The target is thioredoxin domain-containing protein 17.

Target sequence: MASCEEVSVSGYAEFTSAVRRLQGREIFALFSGSKDAGGESWCPDCVAAEPVVRSALNTLPEGAVFIYCQVGDRAYWKNKDNEFRKQLQLTAVPTLLKYGSPQKLVEEECLKPELVSMLFSED

Starting binder sequence: QSRIARLADEFIRVVKARGPEGELERFKPQLREAMAASDFTEREQESFLGLMDARAARIQARLAAQ

Modelled complex:
């Protein structure tokens, strides 16, 4: 964590603004159901995935940026016309991806440390 | 470090040293065995192998550019 830049955003507008500001950087993003007043995501898989992904952040390439993106509450996410589904073709939360690349991990794939580390690995 | 991770590290080391040609096919049987033993579904296994292939392609492109 201390060795990589992290940006936290909420909602599609903030996500697109962050990506635009970070053009030229390697961007990895975790899309997660938003945290409620209790401080945890409404999405059980997202709750389980976050610590797995965070423990792997030290494997990110030097200079990479990690975006933690809360996509919205459960009602927003269940609307199949939401901006994340339409514009980024996301089908599920959690989703972990390298922005601008076809590689991504969805749902339970985000819980496998070996998959997360491989997605993060540089070359 | 899991067996999956060790195999992936060895694959990457070999690709960096000798290029990617045929290497994924050499590593697949052991990787599939290790992944099955760790309760990876078929989908998860294909995702892992796809990531390895993509990483090998990036390594090859970088070496060719030097």
């Amino acid at each position: 964590m201390a060795s990589c830049e992290e940006v936290s955003v909420s909602g599609y507008a903030e996500f697109t603004s962050a990506v635009r500001r970070l053009q030229g950087r390697e961007i990895f993003a975790l899309f997660s159901g938003s945290k409620d007043a209790g401080g945890e995501s409404w999405c059980p898989d997202c709750v389980a995935a976050e610590p797995v992904v965070r423990s792997a952040l030290n494997t990110l390439p030097e200079g990479a940026v990690f975006i933690y993106c809360q996509v919205g509450d459960r009602a927003y996410w269940k609307n199949k016309d939401n901006e994340f589904r339409k514009q980024l073709q996301l089908t599920a939360v959690p989703t972990l991806l390298k922005y601008g690349s076809p590689q991504k991990l969805v749902e339970e794939e985000c819980l496998k440390p070996e998959l997360v580390s491989m997605l993060f690995s540089e070359d | 470090q899991s067996r999956i991770a060790r195999l992936a590290d060895e694959f990457i080391r070999v690709v960096k040293a000798r290029g990617p040609e045929g290497e994924l096919e050499r590593f697949k049987p052991q990787l599939r065995e290790a992944m099955a033993a760790s309760d990876f579904t078929e989908r998860e296994q294909e995702s892992f192998l796809g990531l390895m292939d993509a990483r090998a392609a990036r390594i090859q492109a970088r070496l060719a550019a030097q």

Every structure and binding outcome here was predicted by computer, and none was measured in an experiment.

The first round changed the binder's Asp39 to Gly, Leu51 to Trp and Ala54 to Glu, which greatly worsened predicted binding. In the third helix, Leu51 had nestled against the target's Gln103, Met118 and Leu119, with Ala54 also touching Gln103. Asp39, in a loop, had only grazed the target's Lys112. Tryptophan may have been too bulky for leucine's place, but the variant had no reliable placement on the target to inspect.

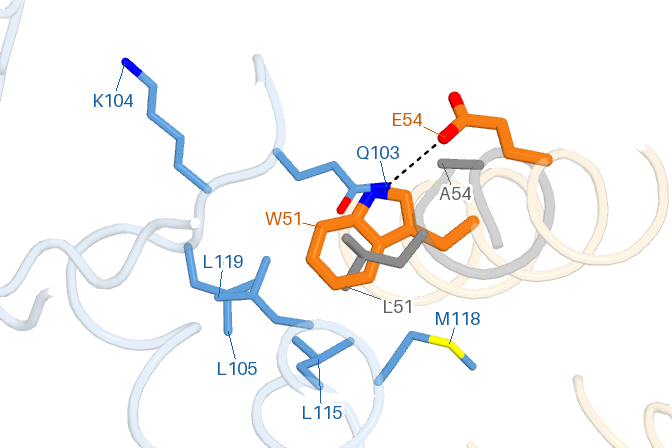
Leu51 to Trp and Ala54 to Glu near the target's Gln103, Met118 and Leu119, with old side chains in gray, new ones in orange and target residues in blue. The close-ups each come from a single predicted structure, whose polar contacts are dashed; the discussion ignores those that don't recur across predictions.

The next variant, with Glu44 to Leu and Met52 to Arg, showed a large loss in predicted affinity. Again, no trustworthy complex emerged. In the starting design, Glu44 had formed a salt bridge with the target's Lys112 and touched Leu115, though it lay near the like-charged Glu108. Met52 had rested on the target's Met118, a greasy neighbor that may not have suited a charged arginine.

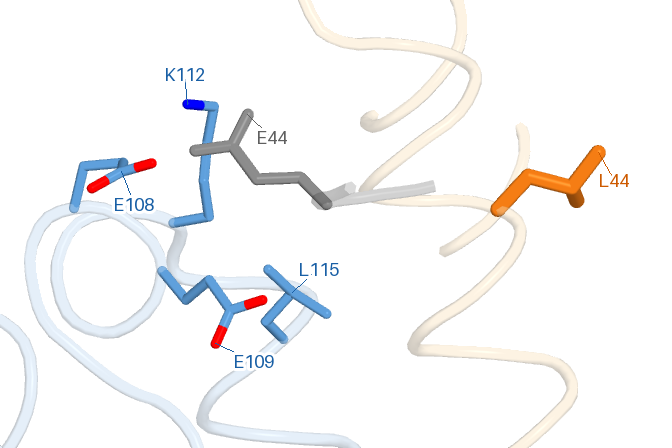
Glu44 to Leu, laid onto the earlier design's pose, with the target's Glu108, Glu109, Lys112 and Leu115.

Once Phe48 to Met and Leu51 to Tyr were introduced, the binder was predicted to be much weaker. The Phe48 ring had spanned the target's Glu114, Leu115 and Met118, whereas methionine reached only Leu115. Tyr51 gave up Leu119 but found Leu105, Leu115 and a hydrogen bond to the backbone of Lys104. The binder's Arg43 also lost its salt bridge to Glu107. The new contacts apparently could not make up for the old ones.

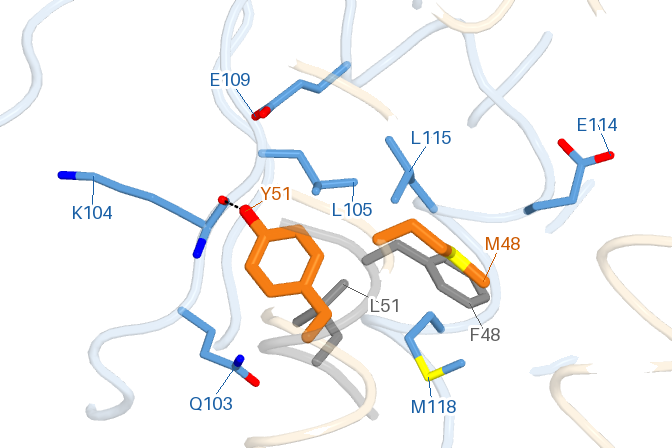
Leu51 to Tyr and Phe48 to Met, with target residues including Gln103, Lys104, Leu115 and Met118.

In round four, the computed effect of Met52 to Trp and Arg58 to His was strongly unfavorable. Tryptophan touched the target's Met118, just as methionine had. Histidine stayed against Asp123, the last residue of the target chain, but lost the salt bridge, as one would expect of a shorter, mostly neutral side chain. The binder's Arg55 also traded its packing on Asp123 for Met118. A weaker hold on this acidic tail may have contributed.

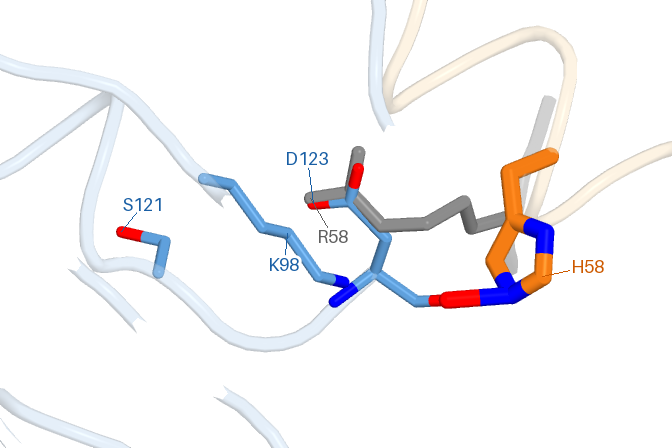
Arg58 to His, with the target's Lys98, Ser121 and Asp123.

Upon changing Ala8 to Tyr and Arg62 to His, the modelled complex formed less readily. Tyr8, in the first helix, leaned on the target's Met118, which alanine had hardly reached, and Asp39 gained a salt bridge to Lys112. However, His62 lost arginine's hydrogen bond to the Asp123 backbone and most of its contact there. The binder's Ser2, Ile4 and Phe48 also all let go of Glu114, so the design had loosened in two places.

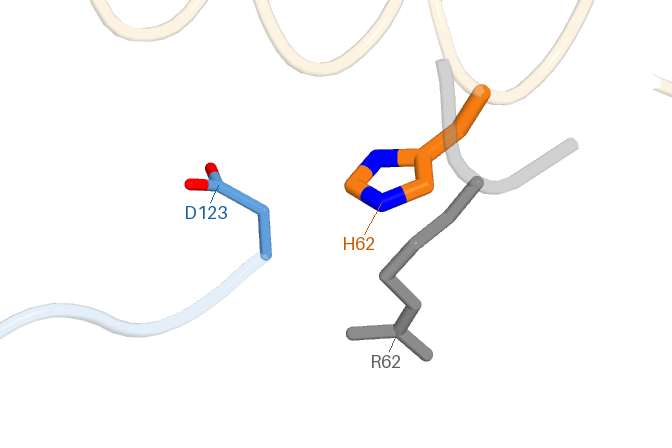
Arg62 to His beside the target's Asp123.

For round six, the model suggested that Ser47 to Thr and Arg55 to Glu enhanced recognition of the target. Threonine kept serine's hydrogen bond to the target's Glu109 and, with its extra methyl group, also packed against Glu109 and Leu115. Glu55 gave up arginine's bonds to Ser121, Glu122 and Asp123. Meanwhile, the binder's Phe11 and Ile12 settled onto Met118, and Ile12 onto Ser121 too. Threonine's snugger fit was a plausible benefit, though neither replacement was tested alone. Both were carried forward in the best design so far.

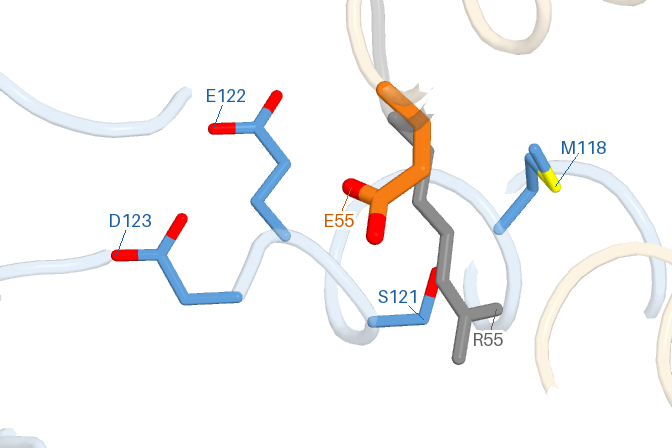
Arg55 to Glu, with the target's Met118, Ser121, Glu122 and Asp123.

Next came Phe11 to His and Glu55 to Arg, which made predicted binding far worse than in the best design so far. Arginine recovered its salt bridge to the target's Asp123, but the more polar His11 left Met118, and Ile12 lost its contacts as well. Restoring a charge pair was not enough to offset whatever this combination cost.

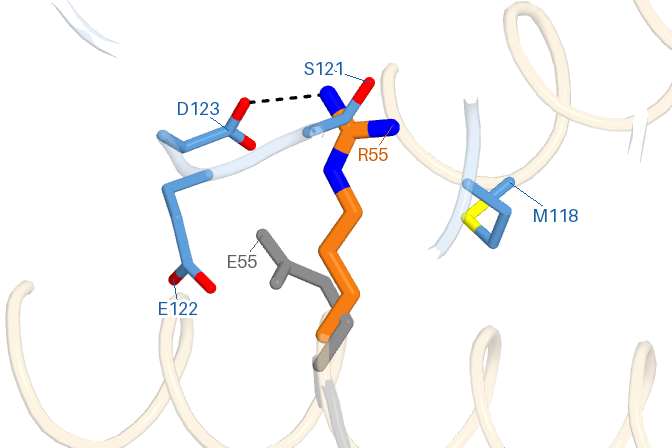
Glu55 to Arg, with the target's Met118, Ser121, Glu122 and Asp123.

The variant carrying Glu44 to Ala and Gln60 to Arg suffered a steep drop in computed affinity. The binder docked differently, with Ala44 against the target's Glu122, away from glutamate's former partners Lys112 and Leu115. Position 60 made no lasting contact before or after, so the contacts did not reveal which replacement drove the move.

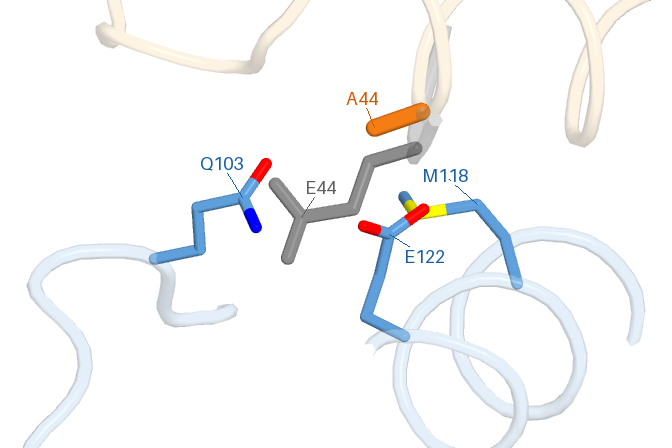
Glu44 to Ala, with the old binder laid onto the new pose, near the target's Gln103, Met118 and Glu122.

With Ser38 to Asp and Met52 to Leu in place, round nine gave a much weaker binder in the prediction. Ser38, in the second helix, had made no stable contact, while aspartate put a negative charge near the target's Glu114. Leu52 still touched Met118, but the binder's Phe11 and Ile12 came away from the target. Both charge repulsion and altered packing were possible causes.

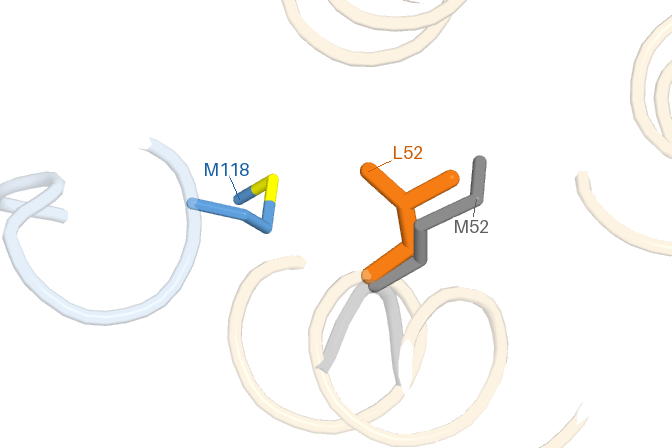
Met52 to Leu beside the target's Met118.

Asp39 to Gly together with Glu55 to Arg had an unfavorable effect on modelled binding. Glycine, like aspartate, only brushed the target's Lys112. Arg55 made hydrogen bonds to Ser121 and the Glu122 backbone, while the binder's Phe11 and Ile12 lost their packing. Glycine may also have made the loop floppier, a cost that contacts would not show.

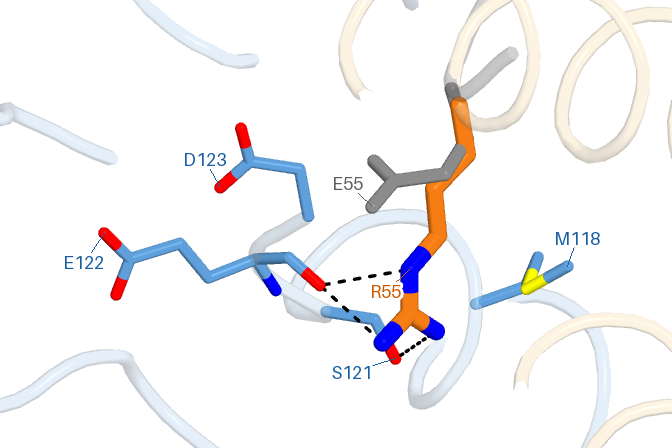
Glu55 to Arg near the target's Met118, Ser121, Glu122 and Asp123.

After Ala8 to Met and Asp39 to Leu, the predicted complex formed far less readily. Met8 reached the target's Met118, but the binder's Phe11 and Ile12 no longer did, and Leu39 lost even the faint touch on Lys112. Ile59 and Arg62 gained contact with Asp123. As with tyrosine earlier, a larger residue at position 8 seemed to buy one contact at the expense of others.

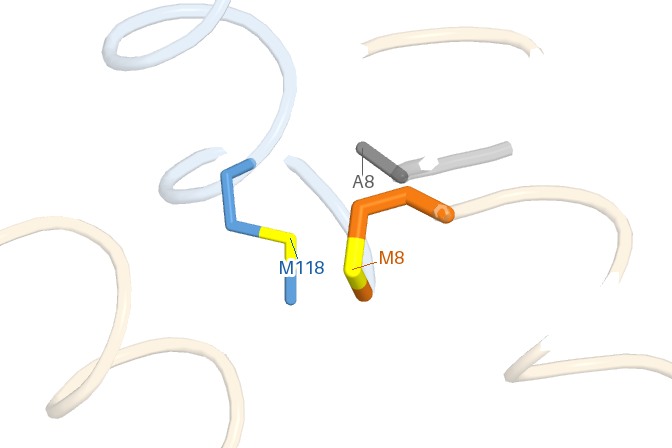
Ala8 to Met beside the target's Met118.

In round twelve, the model indicated that Ser38 to Asp and Glu44 to Ala left recognition about the same. Alanine gave up the salt bridge to the target's Lys112 but also removed a negative charge beside Glu108, which now took a hydrogen bond from the binder's Thr41. Asp38 made a backbone hydrogen bond to Lys112, although it sat near the like-charged Glu114, and Phe11 and Ile12 lost their contacts. Gains and losses appeared to cancel, and the variant was not kept.

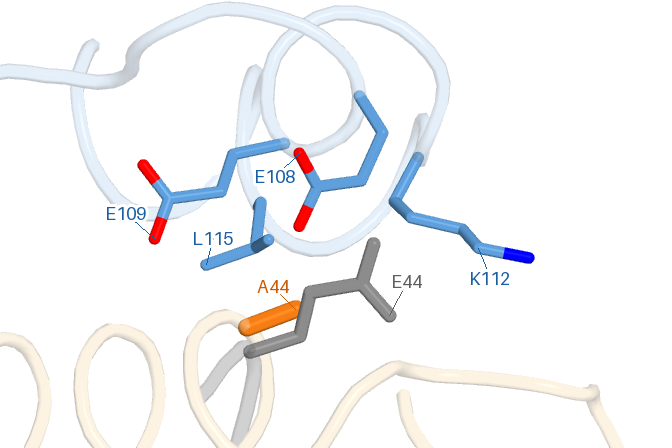
Glu44 to Ala, with the target's Glu108, Glu109, Lys112 and Leu115.

Round thirteen paired Ala54 to Ile with Glu55 to Gly, which worsened predicted binding. Isoleucine touched the target's Gln103 as alanine had, and glycine replaced one marginal contributor with another. The contacts explained little, but glycine and branched isoleucine both favor a helix less than the residues they replaced, so the third helix may have become less stable.

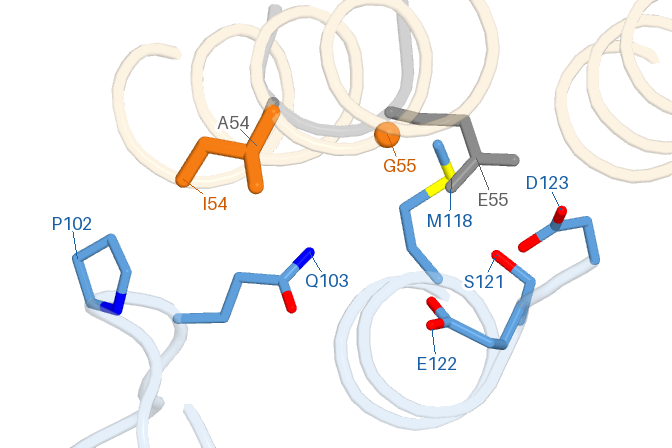
Glu55 to Gly and Ala54 to Ile, with target residues including Gln103, Met118 and Ser121.

A variant combining Asp39 to Gly, Met52 to Leu and Glu55 to Arg lost computed affinity. Gly39 remained at the fringe of the target's Lys112, Leu52 kept the contact with Met118, and Arg55 hydrogen-bonded to Ser121, while the binder's Phe11 and Ile12 again withdrew. The result resembled round ten, which differed only in keeping Met52, so leucine offered no rescue.

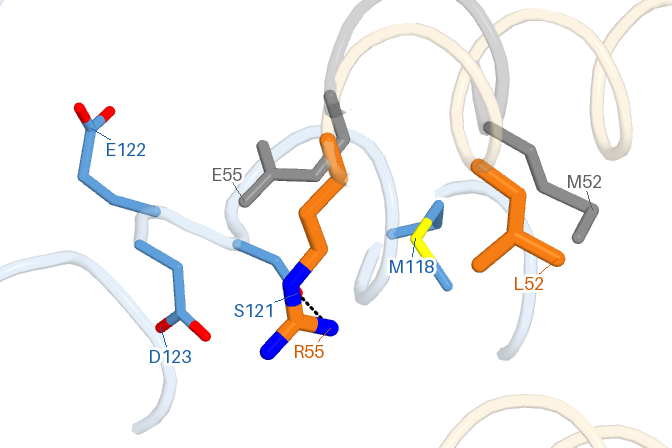
Glu55 to Arg and Met52 to Leu, with the target's Met118, Ser121, Glu122 and Asp123.

Once Ala17 to Gly, Glu44 to Ala and Glu55 to Arg were introduced, the binder was predicted to be tighter. Position 17 stayed clear of the target. As in round twelve, Ala44 removed the charge beside the target's Glu108, Thr41 hydrogen-bonded to Glu108, and position 38 made a backbone hydrogen bond to Lys112. This time 38 was a neutral serine, with no repulsion from Glu114. Arg55 added a hydrogen bond to the Glu122 backbone.

Phe11 and Ile12 lost their contacts here too, so those were evidently dispensable. Since Ala44 and Arg55 had each appeared in poorer variants, the gain seemed to depend on the combination. All three replacements were carried into the best design so far.

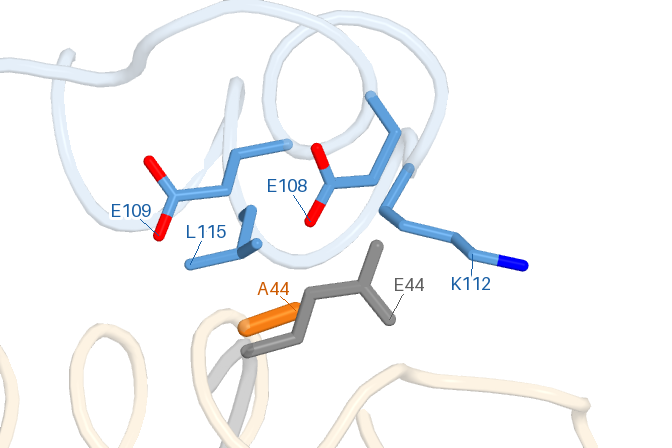
Glu44 to Ala near the target's Glu108, Glu109, Lys112 and Leu115.

The modelled effect of Phe40 to Leu and Phe48 to Gly was severely unfavorable. Leu40, in the loop, kept the target's Lys112 but lost Leu115, and Gly48 had no side chain to cover Glu114, Leu115 and Met118. The binder's Met35 and Met52 moved onto Met118, while the Ser38 hydrogen bond disappeared. Removing both rings probably hollowed out the hydrophobic center of the interface.

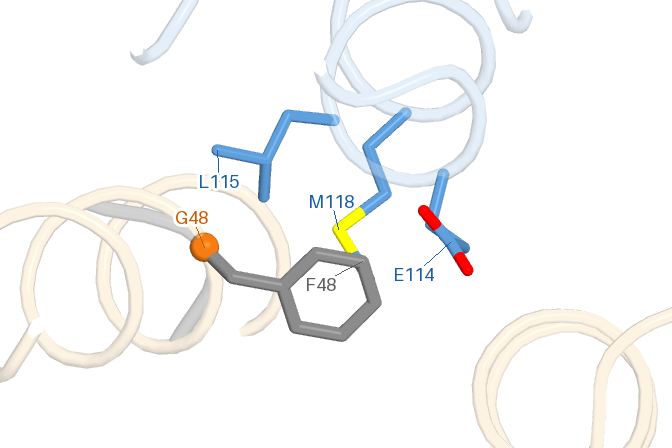
Phe48 to Gly, with the target's Glu114, Leu115 and Met118.

Upon changing Ile4 to Lys, Phe40 to Glu and Ala44 to Val, the complex was predicted to form much less readily. Lys4 made a salt bridge with the target's Glu114 and Glu40 made one with Lys112, but both replaced packing contacts. Val44 scarcely met the target, and the binder's Ser2, Ser38 and Thr41 lost their hydrogen bonds. Charge pairs must compete with water, and these probably repaid less than they displaced.

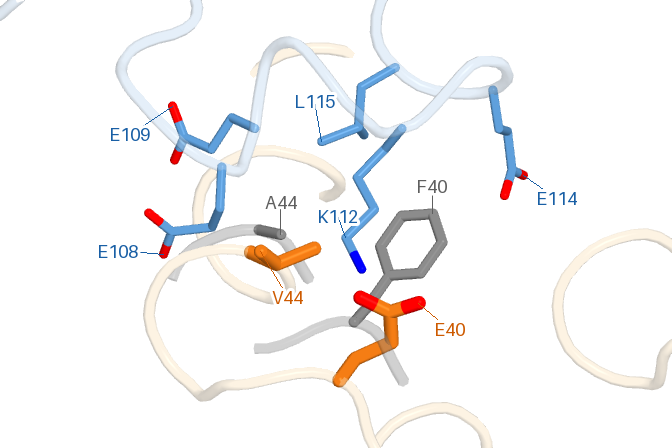
Phe40 to Glu and Ala44 to Val, with target residues including Glu108, Lys112 and Leu115.

In round eighteen, the model suggested that Ser2 to Lys, Phe40 to Asp and Arg55 to Tyr badly hindered recognition. Ser2 had hydrogen-bonded to the target's Glu114, Phe40 had covered Lys112 and Leu115, and Arg55 had held Ser121 and Glu122. No dependable pose was found, leaving the cause uncertain, though every variant that gave up Phe40 had fared poorly.

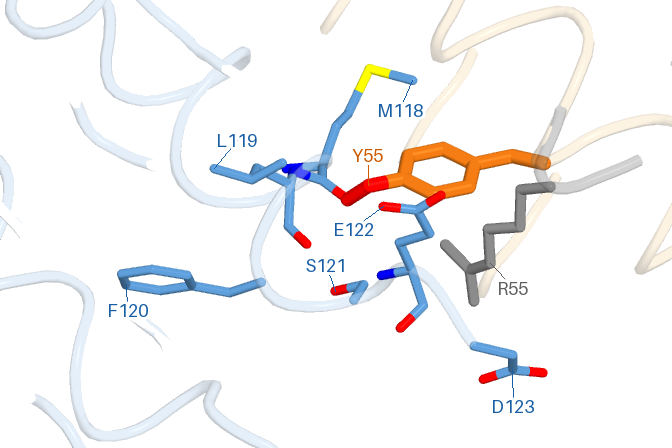
Arg55 to Tyr, with target residues including Met118, Ser121, Glu122 and Asp123.

The best design overall came from round fifteen. It had a confidently modelled interface and was predicted to bind far better than the start, from which it differed by Ala17 to Gly, Glu44 to Ala and Ser47 to Thr. Position 55 had returned to arginine.

Final binder sequence: QSRIARLADEFIRVVKGRGPEGELERFKPQLREAMAASDFTERAQETFLGLMDARAARIQARLAAQ

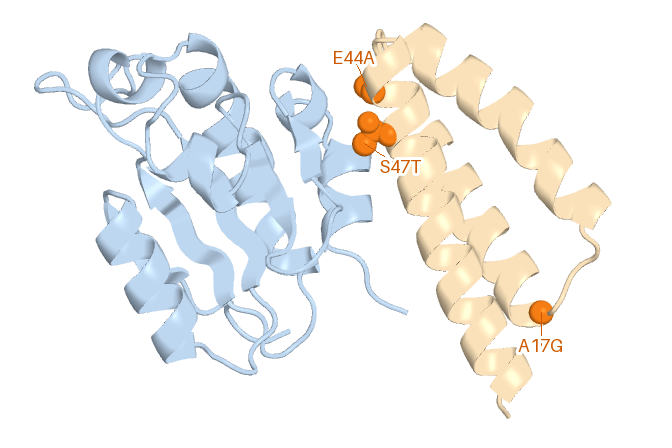
The final complex, with the target in pale blue, the binder in pale orange and the side chains that differ from the start as orange spheres.

For this target, the predictions favored a hydrophobic center on the binder: aromatic Phe40 and Phe48 and medium-sized Leu51, together covering the target's Leu115, Met118 and Leu119. Thr47 extended that packing while hydrogen-bonding to Glu109. At the target's acidic stretch from Glu107 to Glu109, they favored positive Arg43, polar Thr41 and, in the right combination, a small neutral residue at 44. Ser2 and Ile4 held the target's Glu114, and Ser38 met Lys112. At the target's tail, long, positive Arg58 and Arg62 paired with Asp123, supported by Ile59, while position 55 could be arginine or glutamate depending on its company.

Replacements were always tested in groups, so the cautions are inferences. The predictions disfavored shrinking either central phenylalanine, trading Phe40 for a charge, adding bulk at 8 or 51, and swapping Arg58 or Arg62 for histidine. Variants that altered Asp39 or Met52 also did consistently worse, although the contacts did not make clear why.